Client: A proline sits in the middle of this site, with several binder side chains gathered around it. The target is a FabZ family 3-hydroxyacyl-ACP dehydratase from Actinomycetes, and the binder is a nanobody.

Target sequence: MSELLEAPLVLREHTGDRVVASFAIGAEEPVFAGHYPDFPILPGVLLFDCVHRVVRETAPGPVELSAVDSCRFTGAVYPGDTVTVTLQWKGEQVSATVHSGQQQAAKMKLSYRGVS

Starting nanobody: EVQLVESGGGLVQAGGSLRLSCAASGRTDSIIQMGWFRQAPGKERTFVARIGAGGGLTYYADSVKGRFTISRDNAKNTVYLQMNSLKPEDTAIYYCAAIVYSLTRGKQPYWGQGTQVTVSS

In silico complex, binder last:
Amino acid sequence: MSELLEAPLVLREHTGDRVVASFAIGAEEPVFAGHYPDFPILPGVLLFDCVHRVVRETAPGPVELSAVDSCRFTGAVYPGDTVTVTLQWKGEQVSATVHSGQQQAAKMKLSYRGVS
Amino acid sequence: EVQLVESGGGLVQAGGSLRLSCAASGRTDSIIQMGWFRQAPGKERTFVARIGAGGGLTYYADSVKGRFTISRDNAKNTVYLQMNSLKPEDTAIYYCAAIVYSLTRGKQPYWGQGTQVTVSS
């Protein structure tokens, strides 16, 4: 699942319990291959995958998702957009927002557990 | 820019317990994780446990899982290692470590001076 979006992750901030990262969503992403030209938007499940990828790449070790505490998709992301994921940790729970420019595309709270 | 001060080491009989502490000072908001490593005589330094800055994600070496617990007091910038059911093979110098992140230098480690733990049979 996390391998479907191949956009490079660009880490913009990692200070304590806050992470900000961005993805440039190119028109050539493999996920769009089956949706041309009828589905030019990034499916909401892939916005969740963007959040999960930022968690995996910035956590102190391997993680396991233990719960989706809330998840709401509120806007569209198109090929060519740059999305920004903002994480805020409190214990094992992360609060995350996904923006395209100033528009919020998703908001979620996810619980994780470290895996050894 | 980050200073780590360890405490709590000592001599203990097998089956006993110890609690190590590591207080961080300086630019602590740049710390993204803290942890413990240990070095037995004549051996390389090895991972014991680490904890993320949010305090919820923890990781352990297989040799200590179930016996050791890492925790963090975010208000005091202090990380702890509760060591239970100690064995003679746990004898080592225990080092606190912190990872600081910056966009220009990436991850940079900082180390404490170490505290000796000796477990007698």

How do they meet?

Consultant: Every structure and effect on binding here is a computed judgement of a modelled interface, and none is measured. Numbering runs sequentially along each chain, with no antibody scheme.

The proline is target P60, touched by binder Q33 in CDR1 and R50, L57 and Y59 in CDR2. CDR2 also reaches target W89 and the stretch from Y112 to V115. Binder I32 in CDR1 and Y101 and L103 in CDR3 lie against the target strand from L11 to H14. Each mutant is compared with the parent, the best design so far.

Client: Do G52R and T58S, both in CDR2, improve recognition of the target?

Consultant: Yes, predicted recognition improves. Binder G52 only grazes target P60, whereas R52 forms a salt bridge with target D17, hydrogen bonds to the G16 and G91 backbones, and rests against P60 and W89. Binder position 58 just brushes target G114 either way. Binder I32 gains target T15, while D29 and G54 lose backbone hydrogen bonds and A53 loses its packing. The long, positive side chain plausibly outweighs those losses, though this pair does not isolate it. Both substitutions enter the parent.

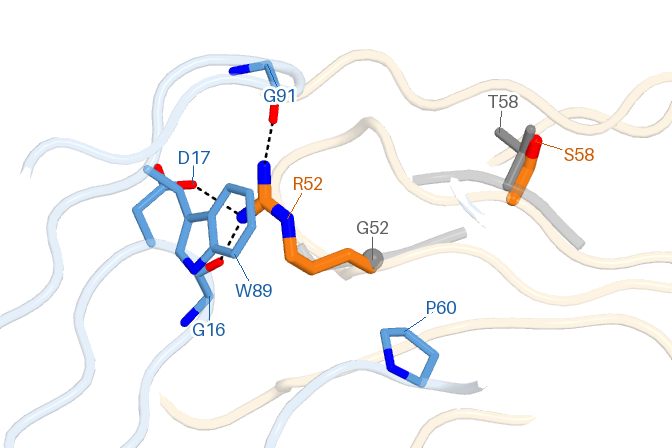
G52R and T58S near target G16, D17, P60, W89 and G91, with old side chains gray, new ones orange and target residues blue. In every panel, a dashed line is a polar contact in that particular model; the discussion ignores those that don't recur across predictions.

Client: Can you tell me whether G54N with L57F, also in CDR2, weakens or strengthens the grip?

Consultant: It weakens the predicted grip sharply, leaving no reliable pose. In the parent, binder G54 skims target G16 and D17, and L57 nestles among target P60, V63, W89, Y112 and R113. Either larger residue might crowd its surroundings.

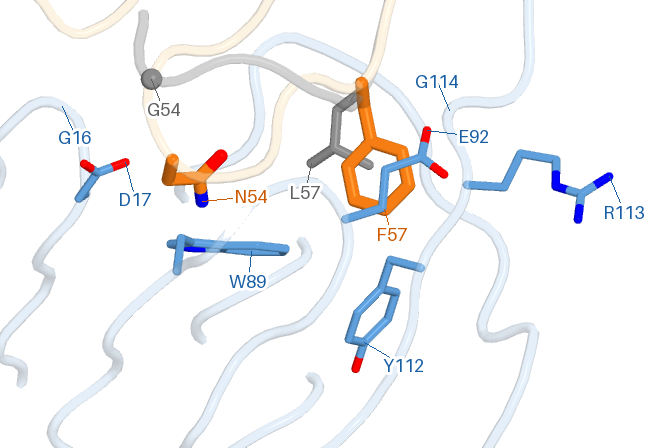
G54N and L57F overlaid on the parent's pose, near target G16, D17, W89, Y112 and R113.

Client: How would Y59E in CDR2 and Y101S in CDR3 change the interaction?

Consultant: They are expected to weaken it greatly, and the binder cannot be placed with confidence. Binder Y59 covers target P60 to P62, G114 and V115, hydrogen bonding to the G61 and P62 backbones, while Y101 lies on target L11 and H14. Neither glutamate nor serine offers a ring's broad face, so probably too much packing goes at once.

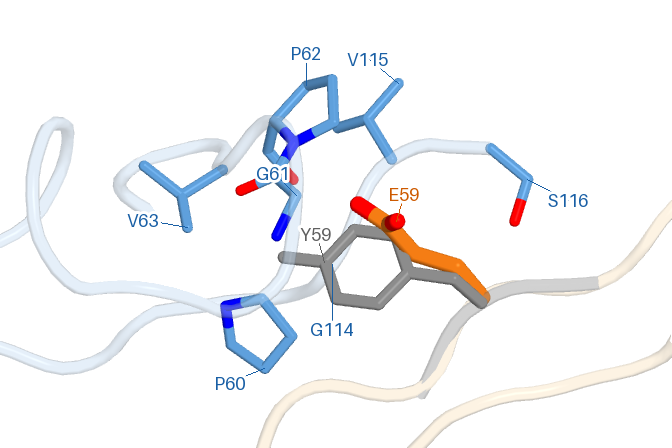
Y59E overlaid on the parent's pose, near target P60 to V63 and G114 to S116.

Client: Does L57F alone improve recognition?

Consultant: No, predicted recognition is about the same. Binder F57 keeps the leucine's contacts and adds target E92, through packing and a hydrogen bond from its own backbone. The patch seems to accept either hydrophobic residue, which casts suspicion on G54N, or the combination, in the earlier pair. The parent keeps L57.

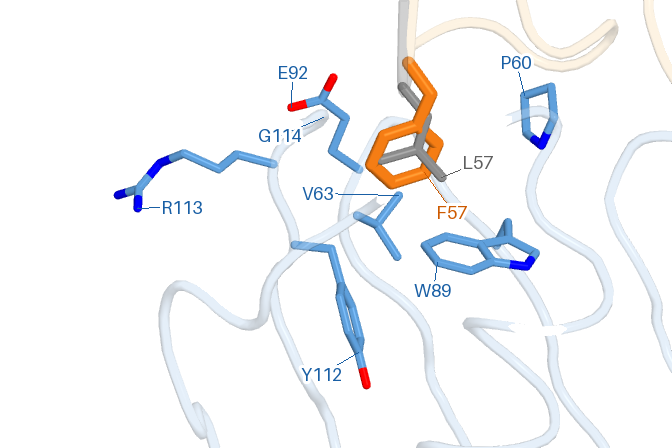
L57F beside target P60, V63, W89, E92, Y112 and R113.

Client: Do L57M and Y101D together loosen or tighten the hold?

Consultant: They loosen it greatly in the prediction, with no dependable pose. Methionine keeps position 57 hydrophobic, but aspartate replaces the ring on target L11 and H14 with a short, charged group. I suspect the aspartate more, although the two effects are entangled.

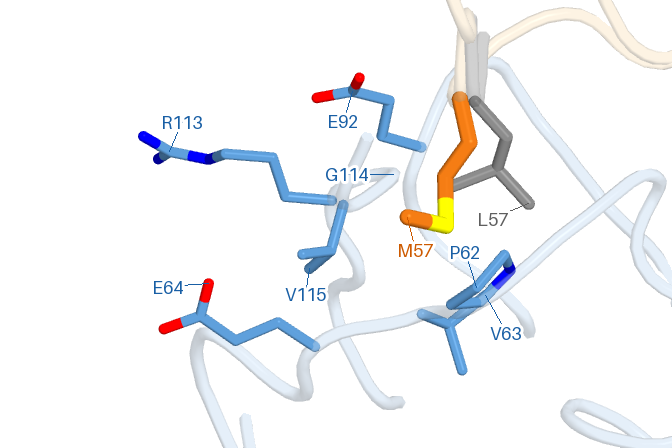
L57M overlaid on the parent's pose, near target V63, E92, R113 and G114.

Client: What would R50S in CDR2 and Y101H do to the interaction?

Consultant: They would weaken it severely, by prediction, and no convincing complex emerges. Binder R50 leans on target P60 and hydrogen bonds to its backbone, a reach serine probably lacks. Histidine keeps a ring at 101, but a smaller, more polar one. Either could be responsible.

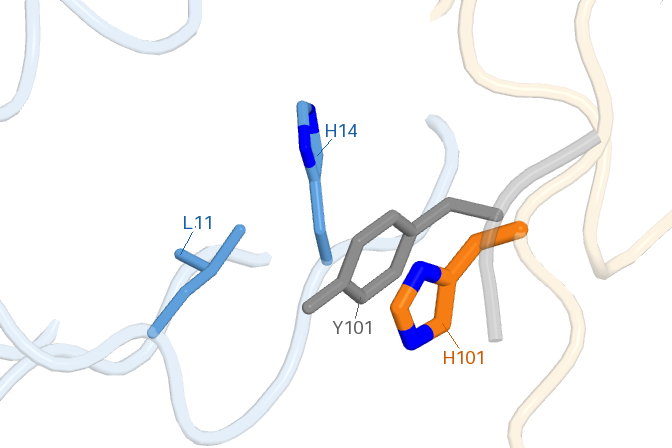
Y101H overlaid on the parent's pose, beside target L11 and H14.

Client: Is recognition improved by D29N and I32N in CDR1?

Consultant: No, computed recognition is far worse, and the pose is uncertain. Binder D29 hardly reaches target T15 and G16, whereas I32 sits against H14 and T15. Trading that hydrophobic contact for a polar amide is the likelier cost.

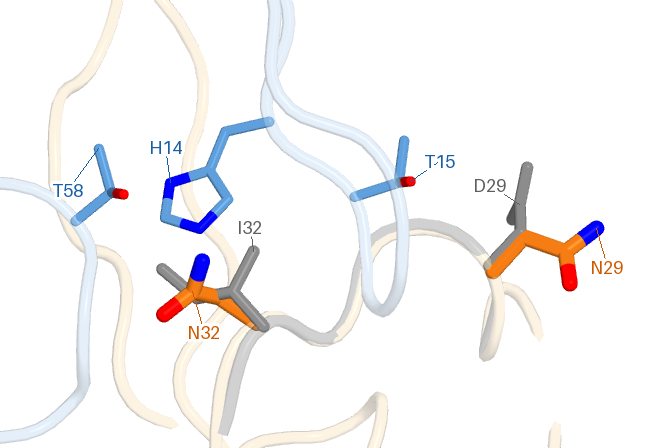
D29N and I32N overlaid on the parent's pose, near target H14, T15 and T58.

Client: Does Q33E in CDR1, with R52G, weaken or strengthen the grip?

Consultant: It weakens the modelled grip. Binder E33 touches target P60 as the glutamine does, but G52 gives up the D17 salt bridge, both hydrogen bonds and the W89 contact. Binder I32, L57 and L103 also shed contacts, although L57 picks up target E92. The missing arginine is the obvious suspect.

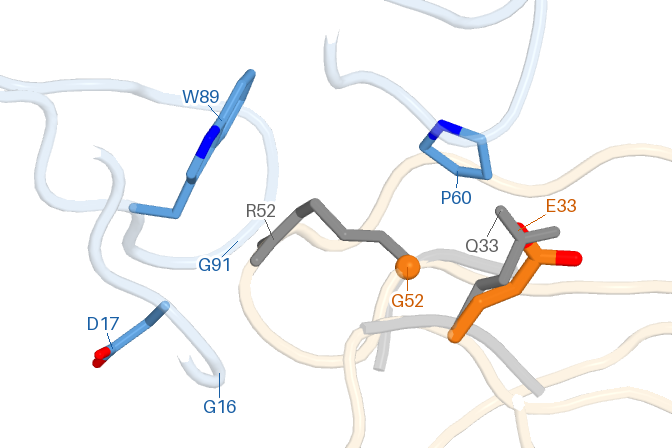
Q33E and R52G near target G16, D17, P60, W89 and G91.

Client: How would Y101P alone change the interaction?

Consultant: It is predicted to weaken it greatly, with no trustworthy pose. This single substitution shows that position 101 is sensitive. Proline removes the aromatic face from target L11 and H14, but it also constrains the backbone, so a distorted CDR3 may contribute.

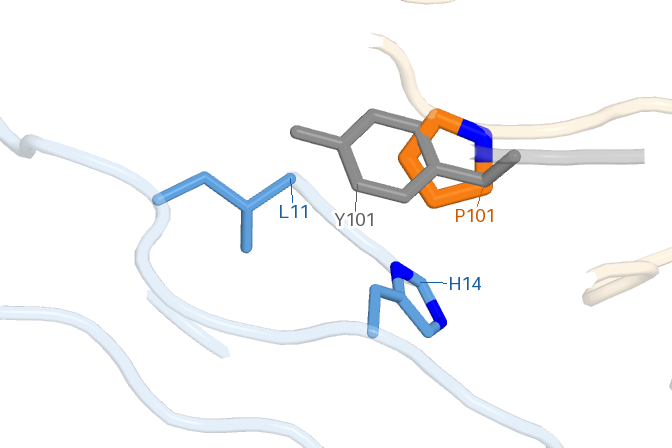
Y101P beside target L11 and H14.

Client: Does Y59W give better recognition?

Consultant: Yes, predicted recognition improves. Binder W59 still covers target P60, G61, P62 and G114 and hydrogen bonds to the P62 backbone, but loses V115 and the bond to G61. Binder R50 loses its hydrogen bond, and L57 trades target P60 for E92. These contacts do not explain the gain, though the wider ring may fit the proline and glycine surface better. W59 joins the parent.

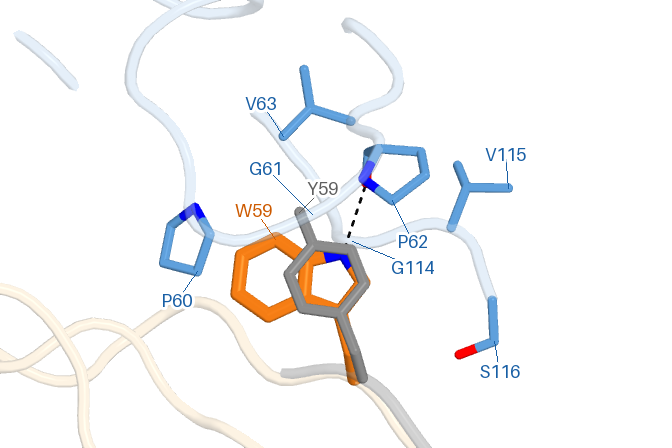
Y59W against target P60 to V63 and G114 to S116.

Client: Would G54L with G55M, in CDR2, loosen or tighten the grip?

Consultant: The predicted grip is far looser, with no credible pose. Binder G54 lightly touches target G16 and D17, and G55 target G91. Bulky side chains may not fit here, or the loop may need backbone angles that come easily to glycine.

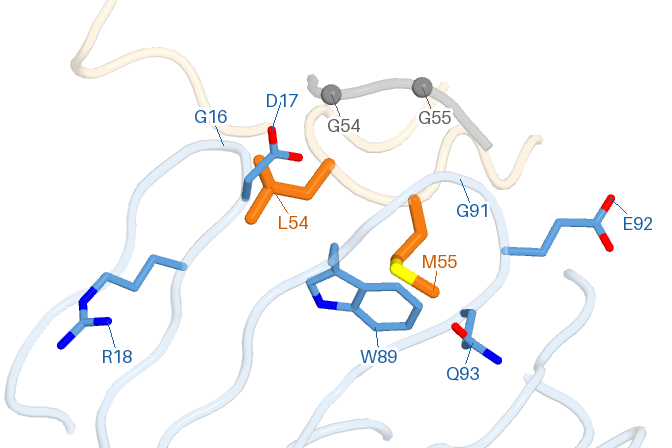
G54L and G55M overlaid on the parent's pose, near target G16, D17, W89 and G91.

Client: How would R50K with Y101W affect the interaction?

Consultant: They are expected to strengthen it. Binder K50 keeps the charge and the packing on target P60, and restores the hydrogen bond to its backbone. Binder W101 spans target L11, R12, E13 and H14, where tyrosine reaches only L11 and H14, although binder L103 leaves R12. Either substitution could supply the gain, and both pass into the parent.

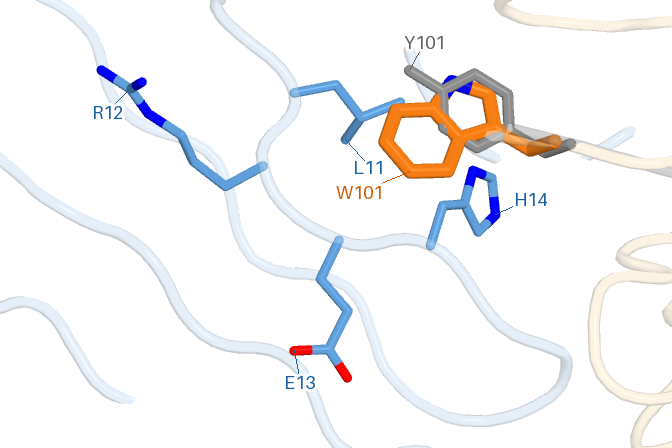
Y101W along target L11, R12, E13 and H14.

Client: Do I32H and W101F improve recognition?

Consultant: No, predicted recognition worsens greatly. Binder H32 hydrogen bonds to target H14 and touches H14 and P60, but loses T15. Binder F101 covers only target L11 and H14. Binder L103 gains target L11, while framework K65 loses a hydrogen bond to the target S116 backbone. The new polar bond apparently cannot make up for the lost contacts.

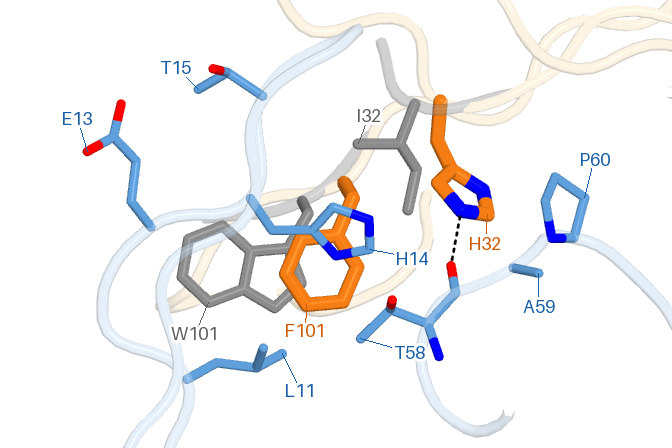
I32H and W101F near target L11, E13, H14, T15 and P60.

Client: Does R52G by itself weaken or strengthen the hold?

Consultant: It weakens the computed hold. The salt bridge to target D17, the hydrogen bond to G16 and the packing on W89 vanish, leaving a faint touch on P60. This isolates the arginine's value and supports its role in the first mutant.

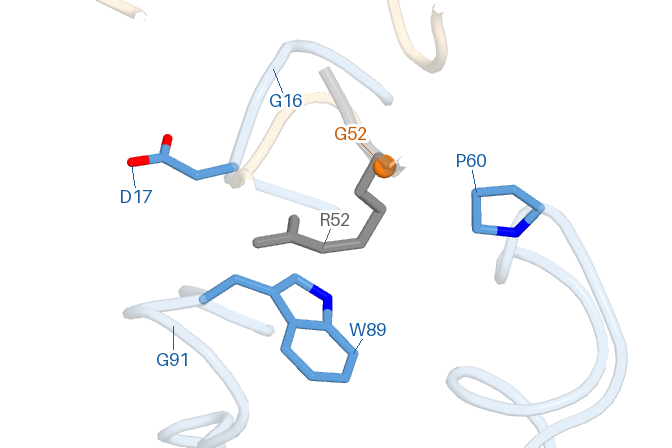
R52G near target G16, D17, P60, W89 and G91.

Client: How would A53G and S58T, in CDR2, change the interaction?

Consultant: They would strengthen it, according to the prediction. Binder position 53 only skims target G16 either way, and T58 brushes target S116 as well as G114. The clearer difference is a backbone hydrogen bond between binder G54 and target G16. An extra glycine may let the loop settle closer, but neither substitution is isolated. The parent takes both, regaining its original threonine.

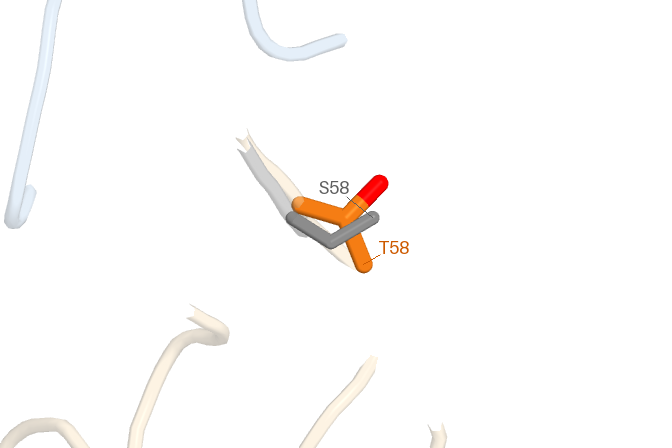
S58T, with no target residue close enough to be drawn.

Client: Do I32W and K50D confer better recognition?

Consultant: No, modelled recognition is much worse, with no well-defined pose. Tryptophan may be too large for the isoleucine's place on target H14 and T15. Aspartate is short and negative, and cannot donate the lysine's hydrogen bond to the target P60 backbone.

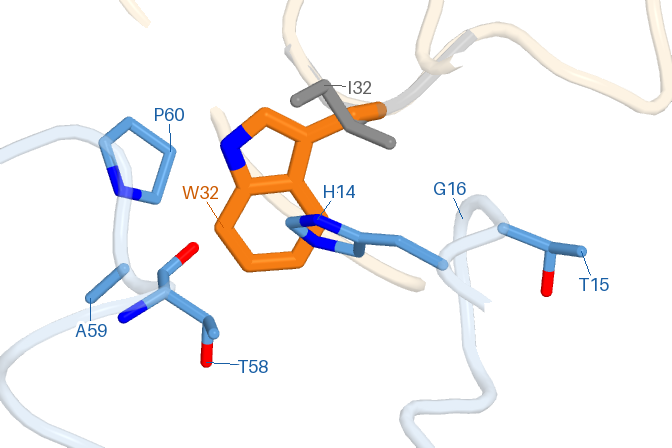
I32W overlaid on the parent's pose, near target H14, T15, G16 and P60.

Client: Does R52G with W101Y weaken or strengthen the grip?

Consultant: It weakens the predicted grip. Binder G52 again forfeits the arginine's network around target D17, and Y101 loses target R12 and E13. Since R52G alone is already costly, the tyrosine's share is unclear.

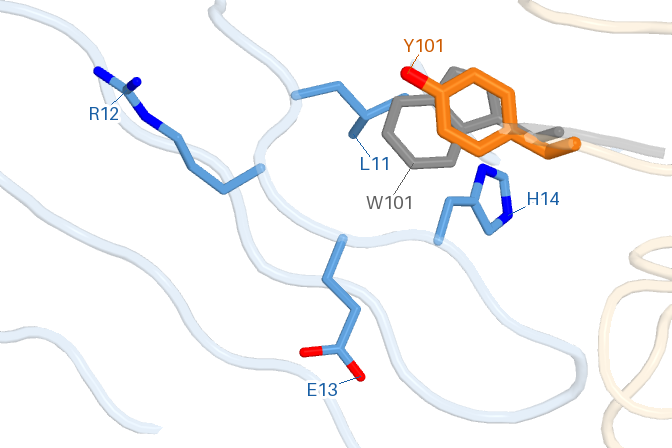
W101Y beside target L11, R12, E13 and H14.

Client: Which design comes out best overall?

Consultant: The current parent, carrying R50K, G52R, A53G, Y59W and Y101W. Its modelled interface is confident, and its predicted binding is far better than the starting nanobody's.

Final sequence: EVQLVESGGGLVQAGGSLRLSCAASGRTDSIIQMGWFRQAPGKERTFVAKIRGGGGLTWYADSVKGRFTISRDNAKNTVYLQMNSLKPEDTAIYYCAAIVWSLTRGKQPYWGQGTQVTVSS

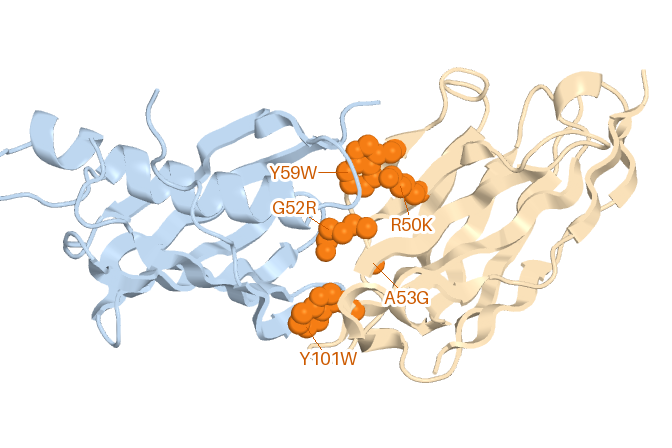
The whole final complex, with the target pale blue, the binder pale orange and side chains that differ from the start as orange spheres.

Client: What does this target want from a binder?

Consultant: The predictions favor arginine at binder 52, pairing with target D17 and reaching nearby backbone, and tryptophan at 59, covering target P60 to P62. These have the clearest support from single substitutions. They also favor a large aromatic at 101 along target L11 to H14, with tryptophan covering the most, and a long, positive hydrogen bond donor at 50 for the target P60 backbone. Isoleucine suits binder 32, leucine or phenylalanine suits 57, and glycines at 53 to 55 appear to let CDR2 approach target G16.

They disfavor glycine at 52 and proline at 101. With less certainty, because the evidence comes from paired substitutions, they argue against bulk at 54 and 55, polar or oversized residues at 32, and short polar or acidic side chains at 50, 59 and 101.